User: The target is prolyl-tRNA synthetase.

Target sequence: MEENEKKIQDVLAKLDERQINYEMQRHPAVDRIDQIADLNLIHPETAAKNLFLRDDKHQHYYLVSIMPQKRVDLKAFRKEIGARHLSFASAEDMEKYLALRPGSVTPMGALNDTEHQVQVYLDQDFQGGLIGVHANANTATVWLDADVLSAFLTEYGCRVAYAAI

Starting binder: MSRGELTFEEAVRYLRELARKYDEEILRRIYELAKREPYSRREMKRLRKLFYQGGQLFGPKDKRKLMVILRFLEERYERYMRRQ

The predicted pose of the binder on its target:
Amino acid sequence: MEENEKKIQDVLAKLDERQINYEMQRHPAVDRIDQIADLNLIHPETAAKNLFLRDDKHQHYYLVSIMPQKRVDLKAFRKEIGARHLSFASAEDMEKYLALRPGSVTPMGALNDTEHQVQVYLDQDFQGGLIGVHANANTATVWLDADVLSAFLTEYGCRVAYAAI
Amino acid sequence: MSRGELTFEEAVRYLRELARKYDEEILRRIYELAKREPYSRREMKRLRKLFYQGGQLFGPKDKRKLMVILRFLEERYERYMRRQ
């Protein structure tokens, strides 16, 4: 879609302006069952799964990137970061804070969080290695050094930290 | 998901197995809502929301399987609604 391509190009332009090295792969969205082929990502072991969460008062918002092979334990995670009970943020929250559609959750969405309401957490297991995240659309993935991603987001004013997840 | 035609029974069985394997309320909600057709318009909207949110728990391979099932259920719903 034209909307997706604009979002992808905005992310790539910011990375290129900072002379950040990344690897990028384009891939189709799932549209129909009879058109499904296996997704052959170039680095599937580091293609993060991403959660957009809010606390039970809807006051604190978290964007969390986790190693794809790890089981998500939201209870353990909230205790680790000292948060209240967590649930999935709404589609309205995704649009409001991240300008993202459902299914496209990514830490790159924090680039759109102009009021810096969202805390990004990267799984500490990404430290020193690659992380793969959507380029703000579910049709492209970029892989880059996780420490570089953290610094990049921080440079744009995003709140970013590693966490044990 | 295999190469053969997915059936409703196979889709529901997969969702049930996920709900049993993981201790997550959202997966139980997906299974309970998906297991009985036909869906109302409101139920289909709820299923979409739950699948997208629940998909966040999984890496790309398993998330893709969930999205395949969602598309399958959506197509069945659309066929049902055209006959009404």
């Amino acid at each position: 879609m034209e909307e997706n391509e604009k979002k992808i190009q905005d992310v790539l332009a910011k990375l290129d302006e900072r002379q950040i090295n990344y690897e990028m792969q384009r891939h189709p969205a799932v549209d129909r069952i009879d058109q499904i082929a296996d997704l052959n990502l170039i680095h599937p072991e580091t293609a993060a799964k991403n959660l957009f969460l809010r606390d039970d008062k809807h006051q604190h918002y978290y964007l969390v990137s986790i190693m794809p092979q790890k089981r998500v334990d939201l209870k353990a995670f909230r205790k680790e970061i000292g948060a209240r009970h967590l649930s999935f943020a709404s589609a309205e929250d995704m649009e409001k804070y991240l300008a993202l559609r459902p299914g496209s959750v990514t830490p790159m969405g924090a680039l759109n969080d102009t009021e810096h309401q969202v805390q990004v957490y990267l799984d500490q297991d990404f430290q020193g290695g690659l992380i793969g995240v959507h380029a703000n659309a579910n049709t492209a993935t970029v892989w880059l050094d996780a420490d570089v991603l953290s610094a990049f987001l921080t440079e744009y004013g995003c709140r970013v930290a590693y966490a044990a997840i | 998901m295999s190469r053969g035609e997915l059936t409703f029974e196979e889709a529901v069985r997969y969702l049930r197995e996920l709900a049993r394997k993981y201790d997550e309320e959202i997966l139980r909600r997906i299974y309970e809502l998906a297991k009985r057709e036909p869906y109302s318009r409101r139920e289909m909207k709820r299923l979409r929301k739950l699948f997208y949110q629940g998909g966040q728990l999984f890496g790309p391979k398993d998330k893709r399987k969930l999205m395949v099932i969602l598309r399958f259920l959506e197509e069945r719903y659309e066929r049902y609604m055209r006959r009404q």

Model: All the structures and outcomes discussed here are computed from predictions of the binding interface, not measured.

User: Binder F58, in a loop, only grazes target K49. What does F58V do?

Model: The variant is predicted to bind better and becomes the incumbent, the design that further edits build on. V58 still just brushes target K49. Elsewhere, binder Y14 meets target I33 and binder D23 gains a salt bridge and a backbone hydrogen bond with target R71, while helix 3 loses some contacts. The smaller side chain may let the binder settle differently.

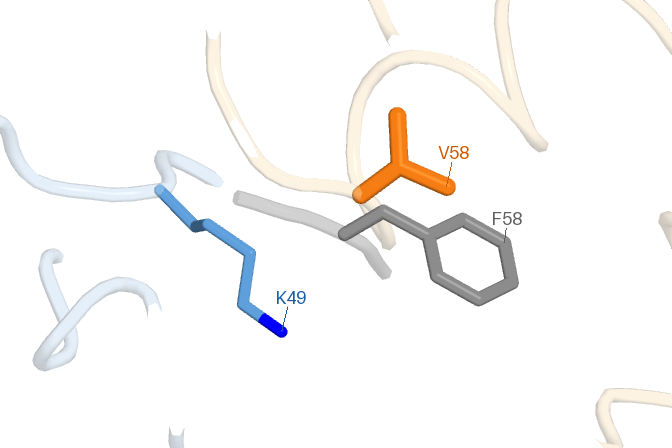
F58V beside target K49, with the old side chain gray, the new one orange and the target's residues blue. The close-ups each come from a single predicted structure, whose polar contacts are dashed; the description keeps to bonds found in a majority of the models.

User: On helix 4, binder R64 hydrogen-bonds to target H27 and lies against H27 and I36. How does R64Q fare?

Model: Computed binding goes up, and the edit is kept. Q64 leaves target H27 and rests against I36 and L39. A shorter, neutral side chain plausibly suits these hydrophobic neighbors better than a charged one.

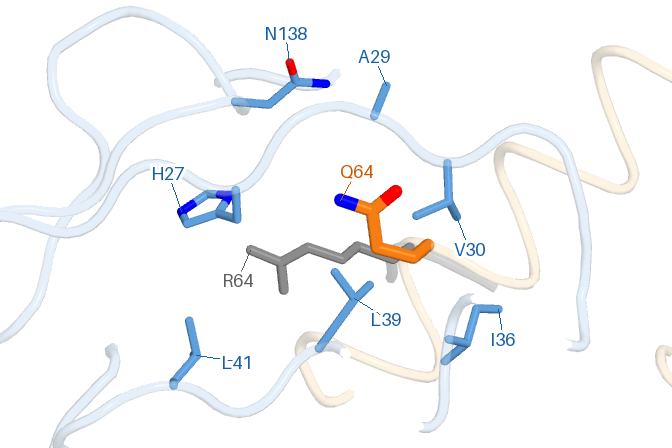
R64Q among target residues including H27, I36, L39 and N138.

User: Binder P60, also on helix 4, touches target L41. What about P60F?

Model: It is predicted to bind far worse, so the incumbent keeps proline. No reliable placement emerges for the variant, leaving its contacts unknown. Perhaps this binder cannot accommodate a bulky ring in place of a compact, rigid residue.

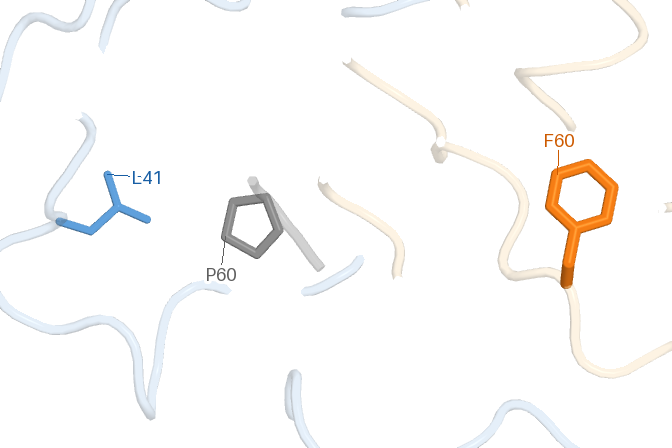
P60F near target L41, with the variant laid onto the earlier design's pose.

User: Binder G55, on helix 3, has no consistent contact with the target. What happens with G55M?

Model: Computed binding rises, and M55 joins the incumbent. The methionine only skims target G103, but binder Y52 now reaches target A91 and binder K63 hydrogen-bonds to target H134. Methionine favors a helix more than glycine does, so it may help indirectly by steadying helix 3.

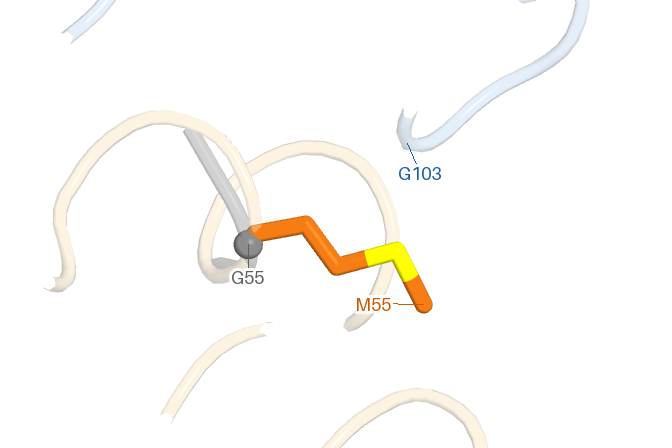
G55M next to target G103.

User: Binder Q56, on helix 3, nestles against target L51, F88 and V105 and hydrogen-bonds to the backbone of target F52. And Q56S?

Model: Computed binding goes down sharply, and Q56 stays. Serine bonds to the backbone of target N50 instead, and the binder shifts position. It is probably too short to fill the hydrophobic site while reaching glutamine's backbone partner.

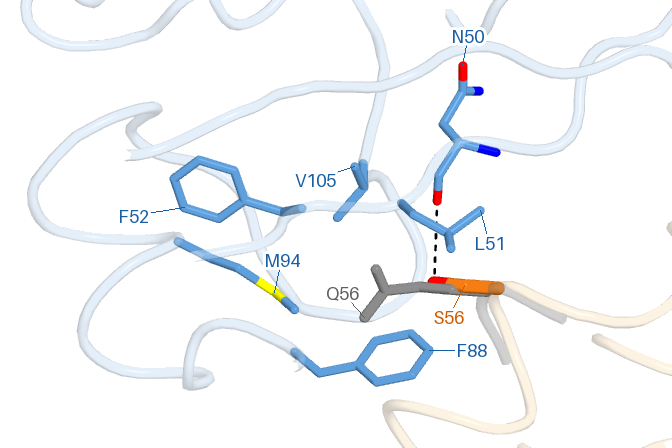
Q56S with target N50, L51, F52, F88, M94 and V105.

User: Binder S2 sits in a loop without any lasting target contact. What does S2K do?

Model: Predicted binding is about the same, so the incumbent stands. Lysine finds no steady partner either, which suggests that this position lies outside the interface.

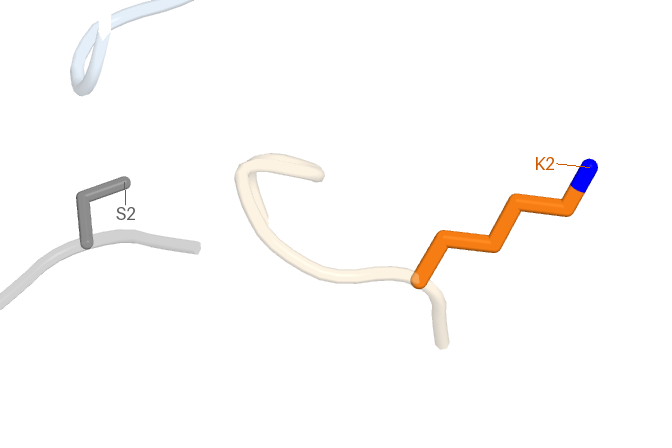
S2K, with the old binder laid onto the new pose and no target residue near enough to draw.

User: On helix 3, binder L57 leans on target V72 and F88, and its backbone hydrogen-bonds to target K49. How does L57S compare?

Model: This variant is predicted to bind much worse and is dropped. The backbone bond survives, but both hydrophobic contacts vanish. The position seems to need nonpolar bulk that a small, polar serine cannot supply.

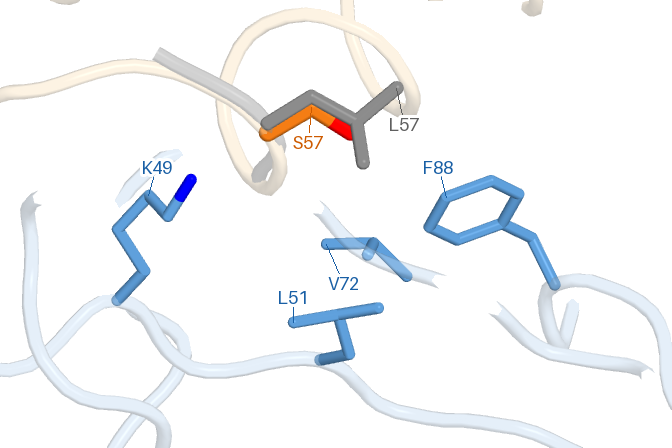
L57S with target K49, L51, V72 and F88.

User: Binder Q53, a turn earlier on that helix, also touches target F88. What about Q53E?

Model: Computed binding hardly moves, and Q53 remains. Glutamate keeps the contact with target F88, probably because it is shaped much like glutamine. Binder K61 gains a hydrogen bond to the backbone of target A37, without evident benefit.

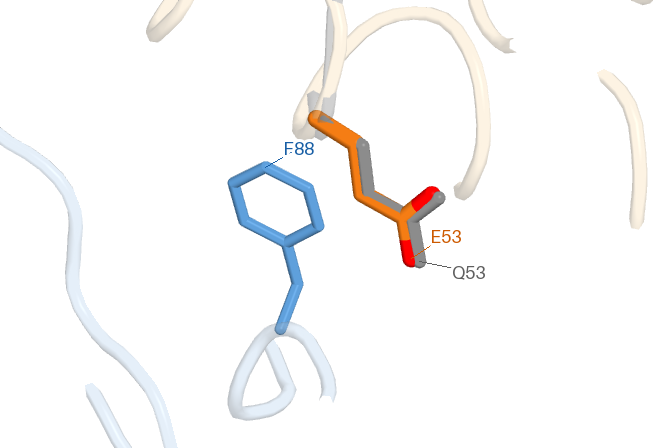
Q53E beside target F88.

User: Binder E24, in a loop, forms a salt bridge with target R71. What follows from E24R?

Model: Computed binding goes down, so glutamate stays. R24 still touches target R71, but two positive charges now sit together, and repulsion in place of attraction is the likely cost. Binder L57 also loses its contacts with target K49 and V72.

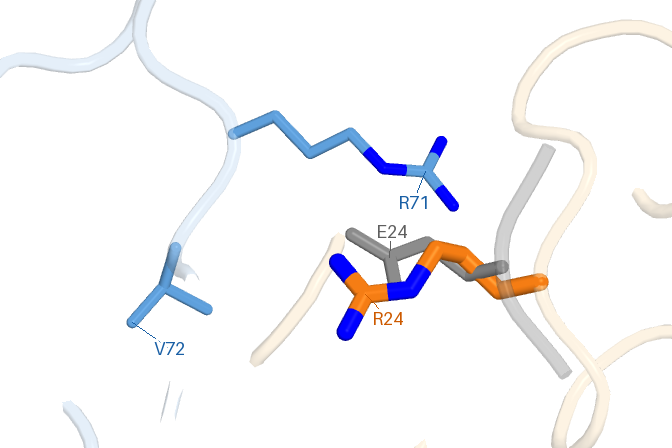
E24R with target R71 and V72.

User: Back at binder Q56, with its packing against target L51, F88 and V105 and its bond to the F52 backbone, what does Q56T do?

Model: It is predicted to bind far worse and is not kept. Its position on the target is too uncertain to assign contacts. Threonine is short, like serine, so both results suggest that polarity without glutamine's reach is insufficient.

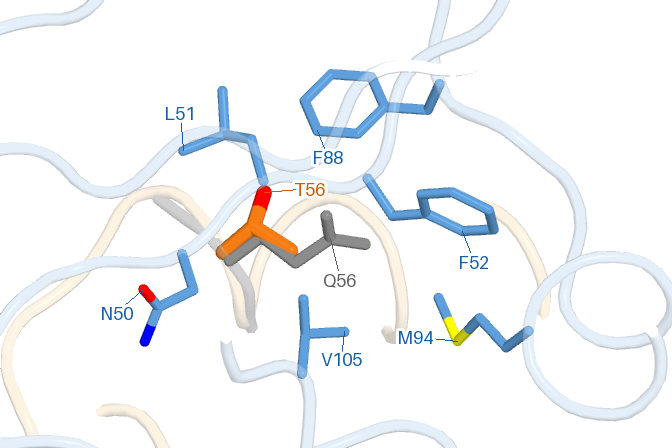
Q56T laid onto the earlier design's pose, among target residues including L51, F52, F88 and V105.

User: The binder's own R71, on helix 4, makes a salt bridge with target D31. How does R71L fare?

Model: The variant is predicted to bind worse, leaving the incumbent unchanged. Leucine makes no stable target contact, and binder V68 loses touch with target V30. Losing the salt bridge may loosen this part of the helix in the present design.

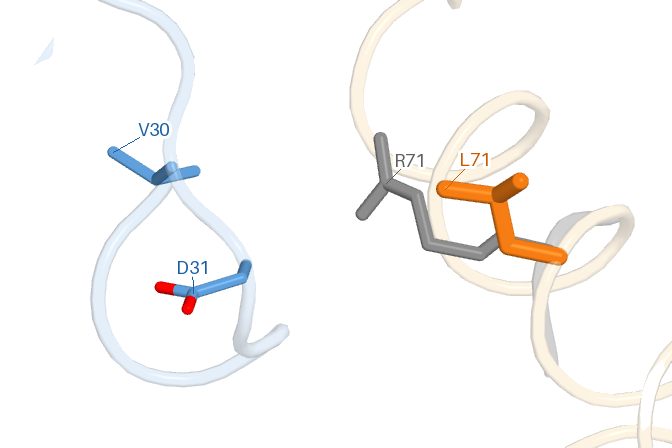
Binder R71L near target V30 and D31.

User: Binder P60 still rests against target L41. What does P60F do in the current incumbent?

Model: This time computed binding goes up, and F60 is carried forward. The ring contacts target H27, L39, L41 and H134, covering more surface than proline, while binder K61 gains contacts with target A37 and N40. Only G55M separates this variant from the earlier P60F variant, so the outcome depends on that edit. Possibly a steadier helix 3 helps seat the ring, though the contacts do not establish how.

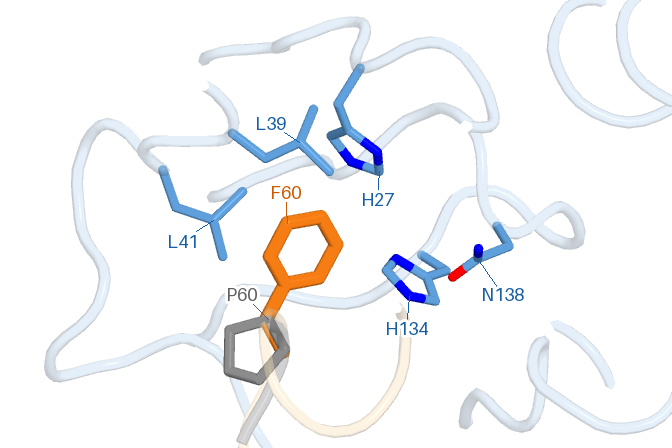
P60F with target H27, L39, L41, H134 and N138.

User: Binder V68, on helix 4, lies along target V30, D31, R32 and I33. What about V68R?

Model: There is little change in predicted binding, and valine is retained. Arginine touches target D31 and I33 and hydrogen-bonds to the D31 backbone. That bond may offset the packing lost at target V30 and R32.

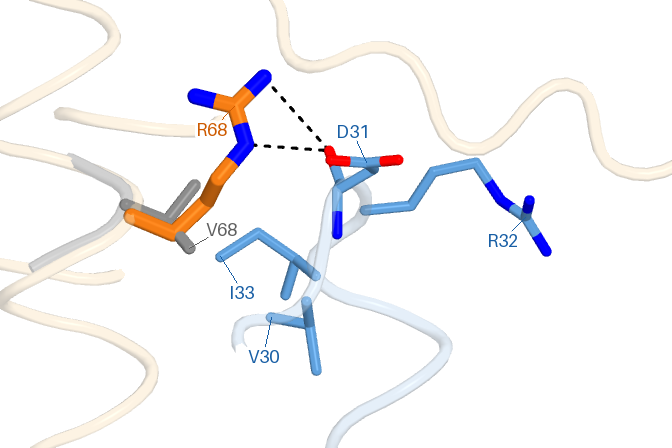
V68R alongside target V30, D31, R32 and I33.

User: Binder Q53 still contacts target F88 from helix 3. What happens with Q53Y?

Model: Computed binding stays roughly level, so the edit is left out. Tyrosine meets the same target F88 and gains no other partner. Glutamine, glutamate and tyrosine apparently serve this contact about equally well.

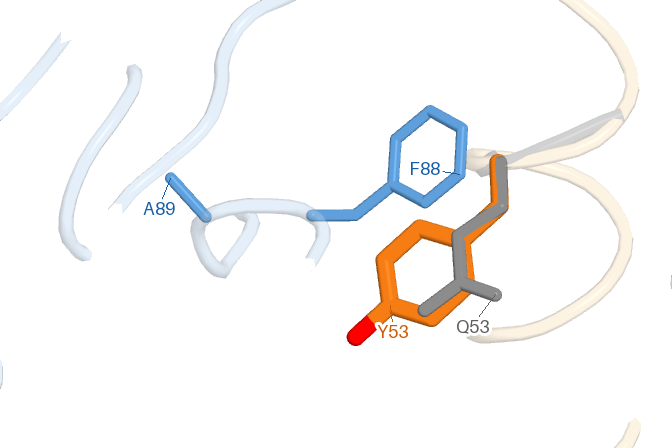
Q53Y with target F88 and A89.

User: With F60 in place, binder Q56 still engages target L51, F88, V105 and the F52 backbone. How does Q56S do here?

Model: Once again it is predicted to bind far worse, and glutamine stays. Serine bonds to the backbone of target N50 and touches L51, but loses F52, F88 and V105. The apparent need for reach holds with either residue at binder position 60.

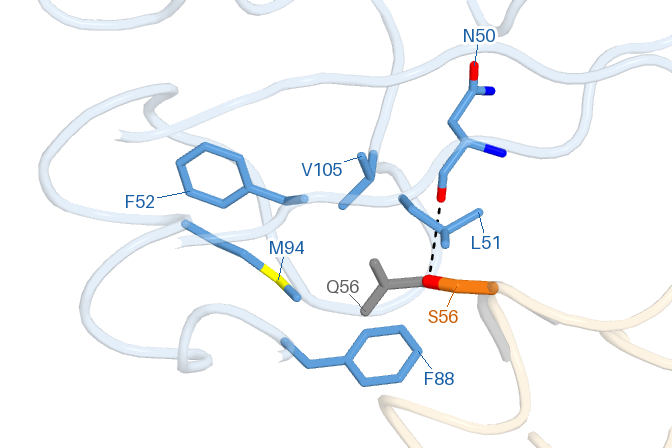
Q56S among target N50, L51, F52, F88, M94 and V105.

User: In this incumbent, binder R71 hydrogen-bonds to the backbone of target V30. What does R71E do?

Model: Predicted binding is essentially unchanged, and arginine remains. Glutamate has no persistent target contact, just as leucine had none. However, R71L removed a salt bridge to target D31 that this incumbent already lacks, which may explain the different outcomes.

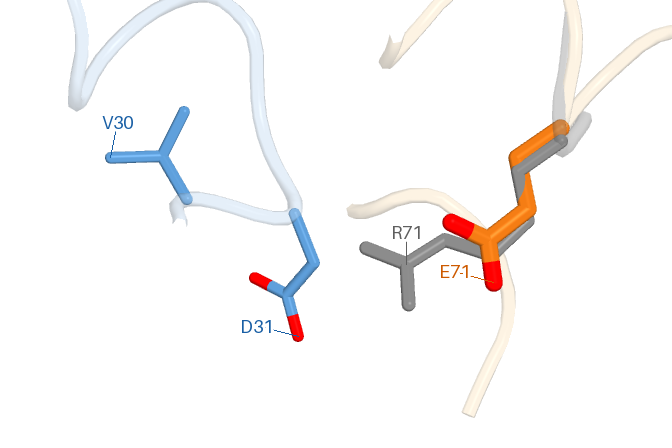
Binder R71E near target V30 and D31.

User: Binder L57 now touches target F88 and keeps its backbone bond to target K49. And L57M?

Model: The variant is predicted to bind about as well, so leucine stays. Methionine preserves both interactions and also reaches target V72. Together with L57S, this suggests that a sizable hydrophobic side chain matters more than its exact shape.

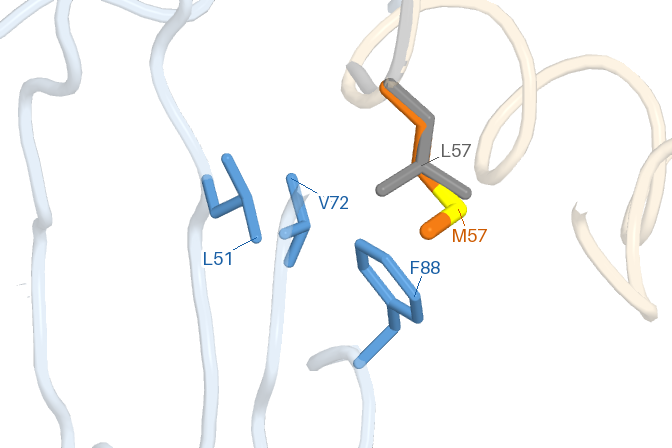
L57M with target L51, V72 and F88.

User: Which design is best overall?

Model: The incumbent carrying G55M/F58V/P60F/R64Q, which is predicted to bind far better than the start and has a confidently modelled interface.

Final binder: MSRGELTFEEAVRYLRELARKYDEEILRRIYELAKREPYSRREMKRLRKLFYQGMQLVGFKDKQKLMVILRFLEERYERYMRRQ

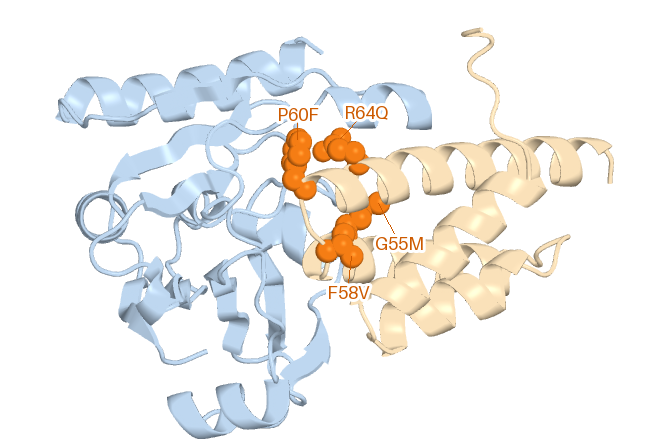
The whole final complex, with the target pale blue, the binder pale orange and the side chains that differ from the start as orange spheres.

User: What does this target want from a binder?

Model: The predictions favor an interface carried by binder helices 3 and 4. On helix 3, position 56 does best as glutamine, long enough to lie against target L51, F88 and V105 while bonding to the F52 backbone. Binder position 57 calls for a hydrophobic residue, such as leucine or methionine, against target F88. Nearby, methionine at binder position 55 and valine at 58 are favored, apparently for indirect reasons.

On helix 4, the predictions prefer glutamine to arginine at position 64, beside target I36 and L39. They favor phenylalanine at binder position 60, against target H27, L39, L41 and H134, provided binder M55 is present. An acidic residue at binder position 24 complements target R71. Binder positions 2, 53 and 68 tolerate the edits tried, and binder R71 seems to matter when it pairs with target D31.

For predicted binding, the things to avoid are short polar side chains at binder positions 56 and 57, a positive charge facing target R71, and binder F60 combined with glycine at 55.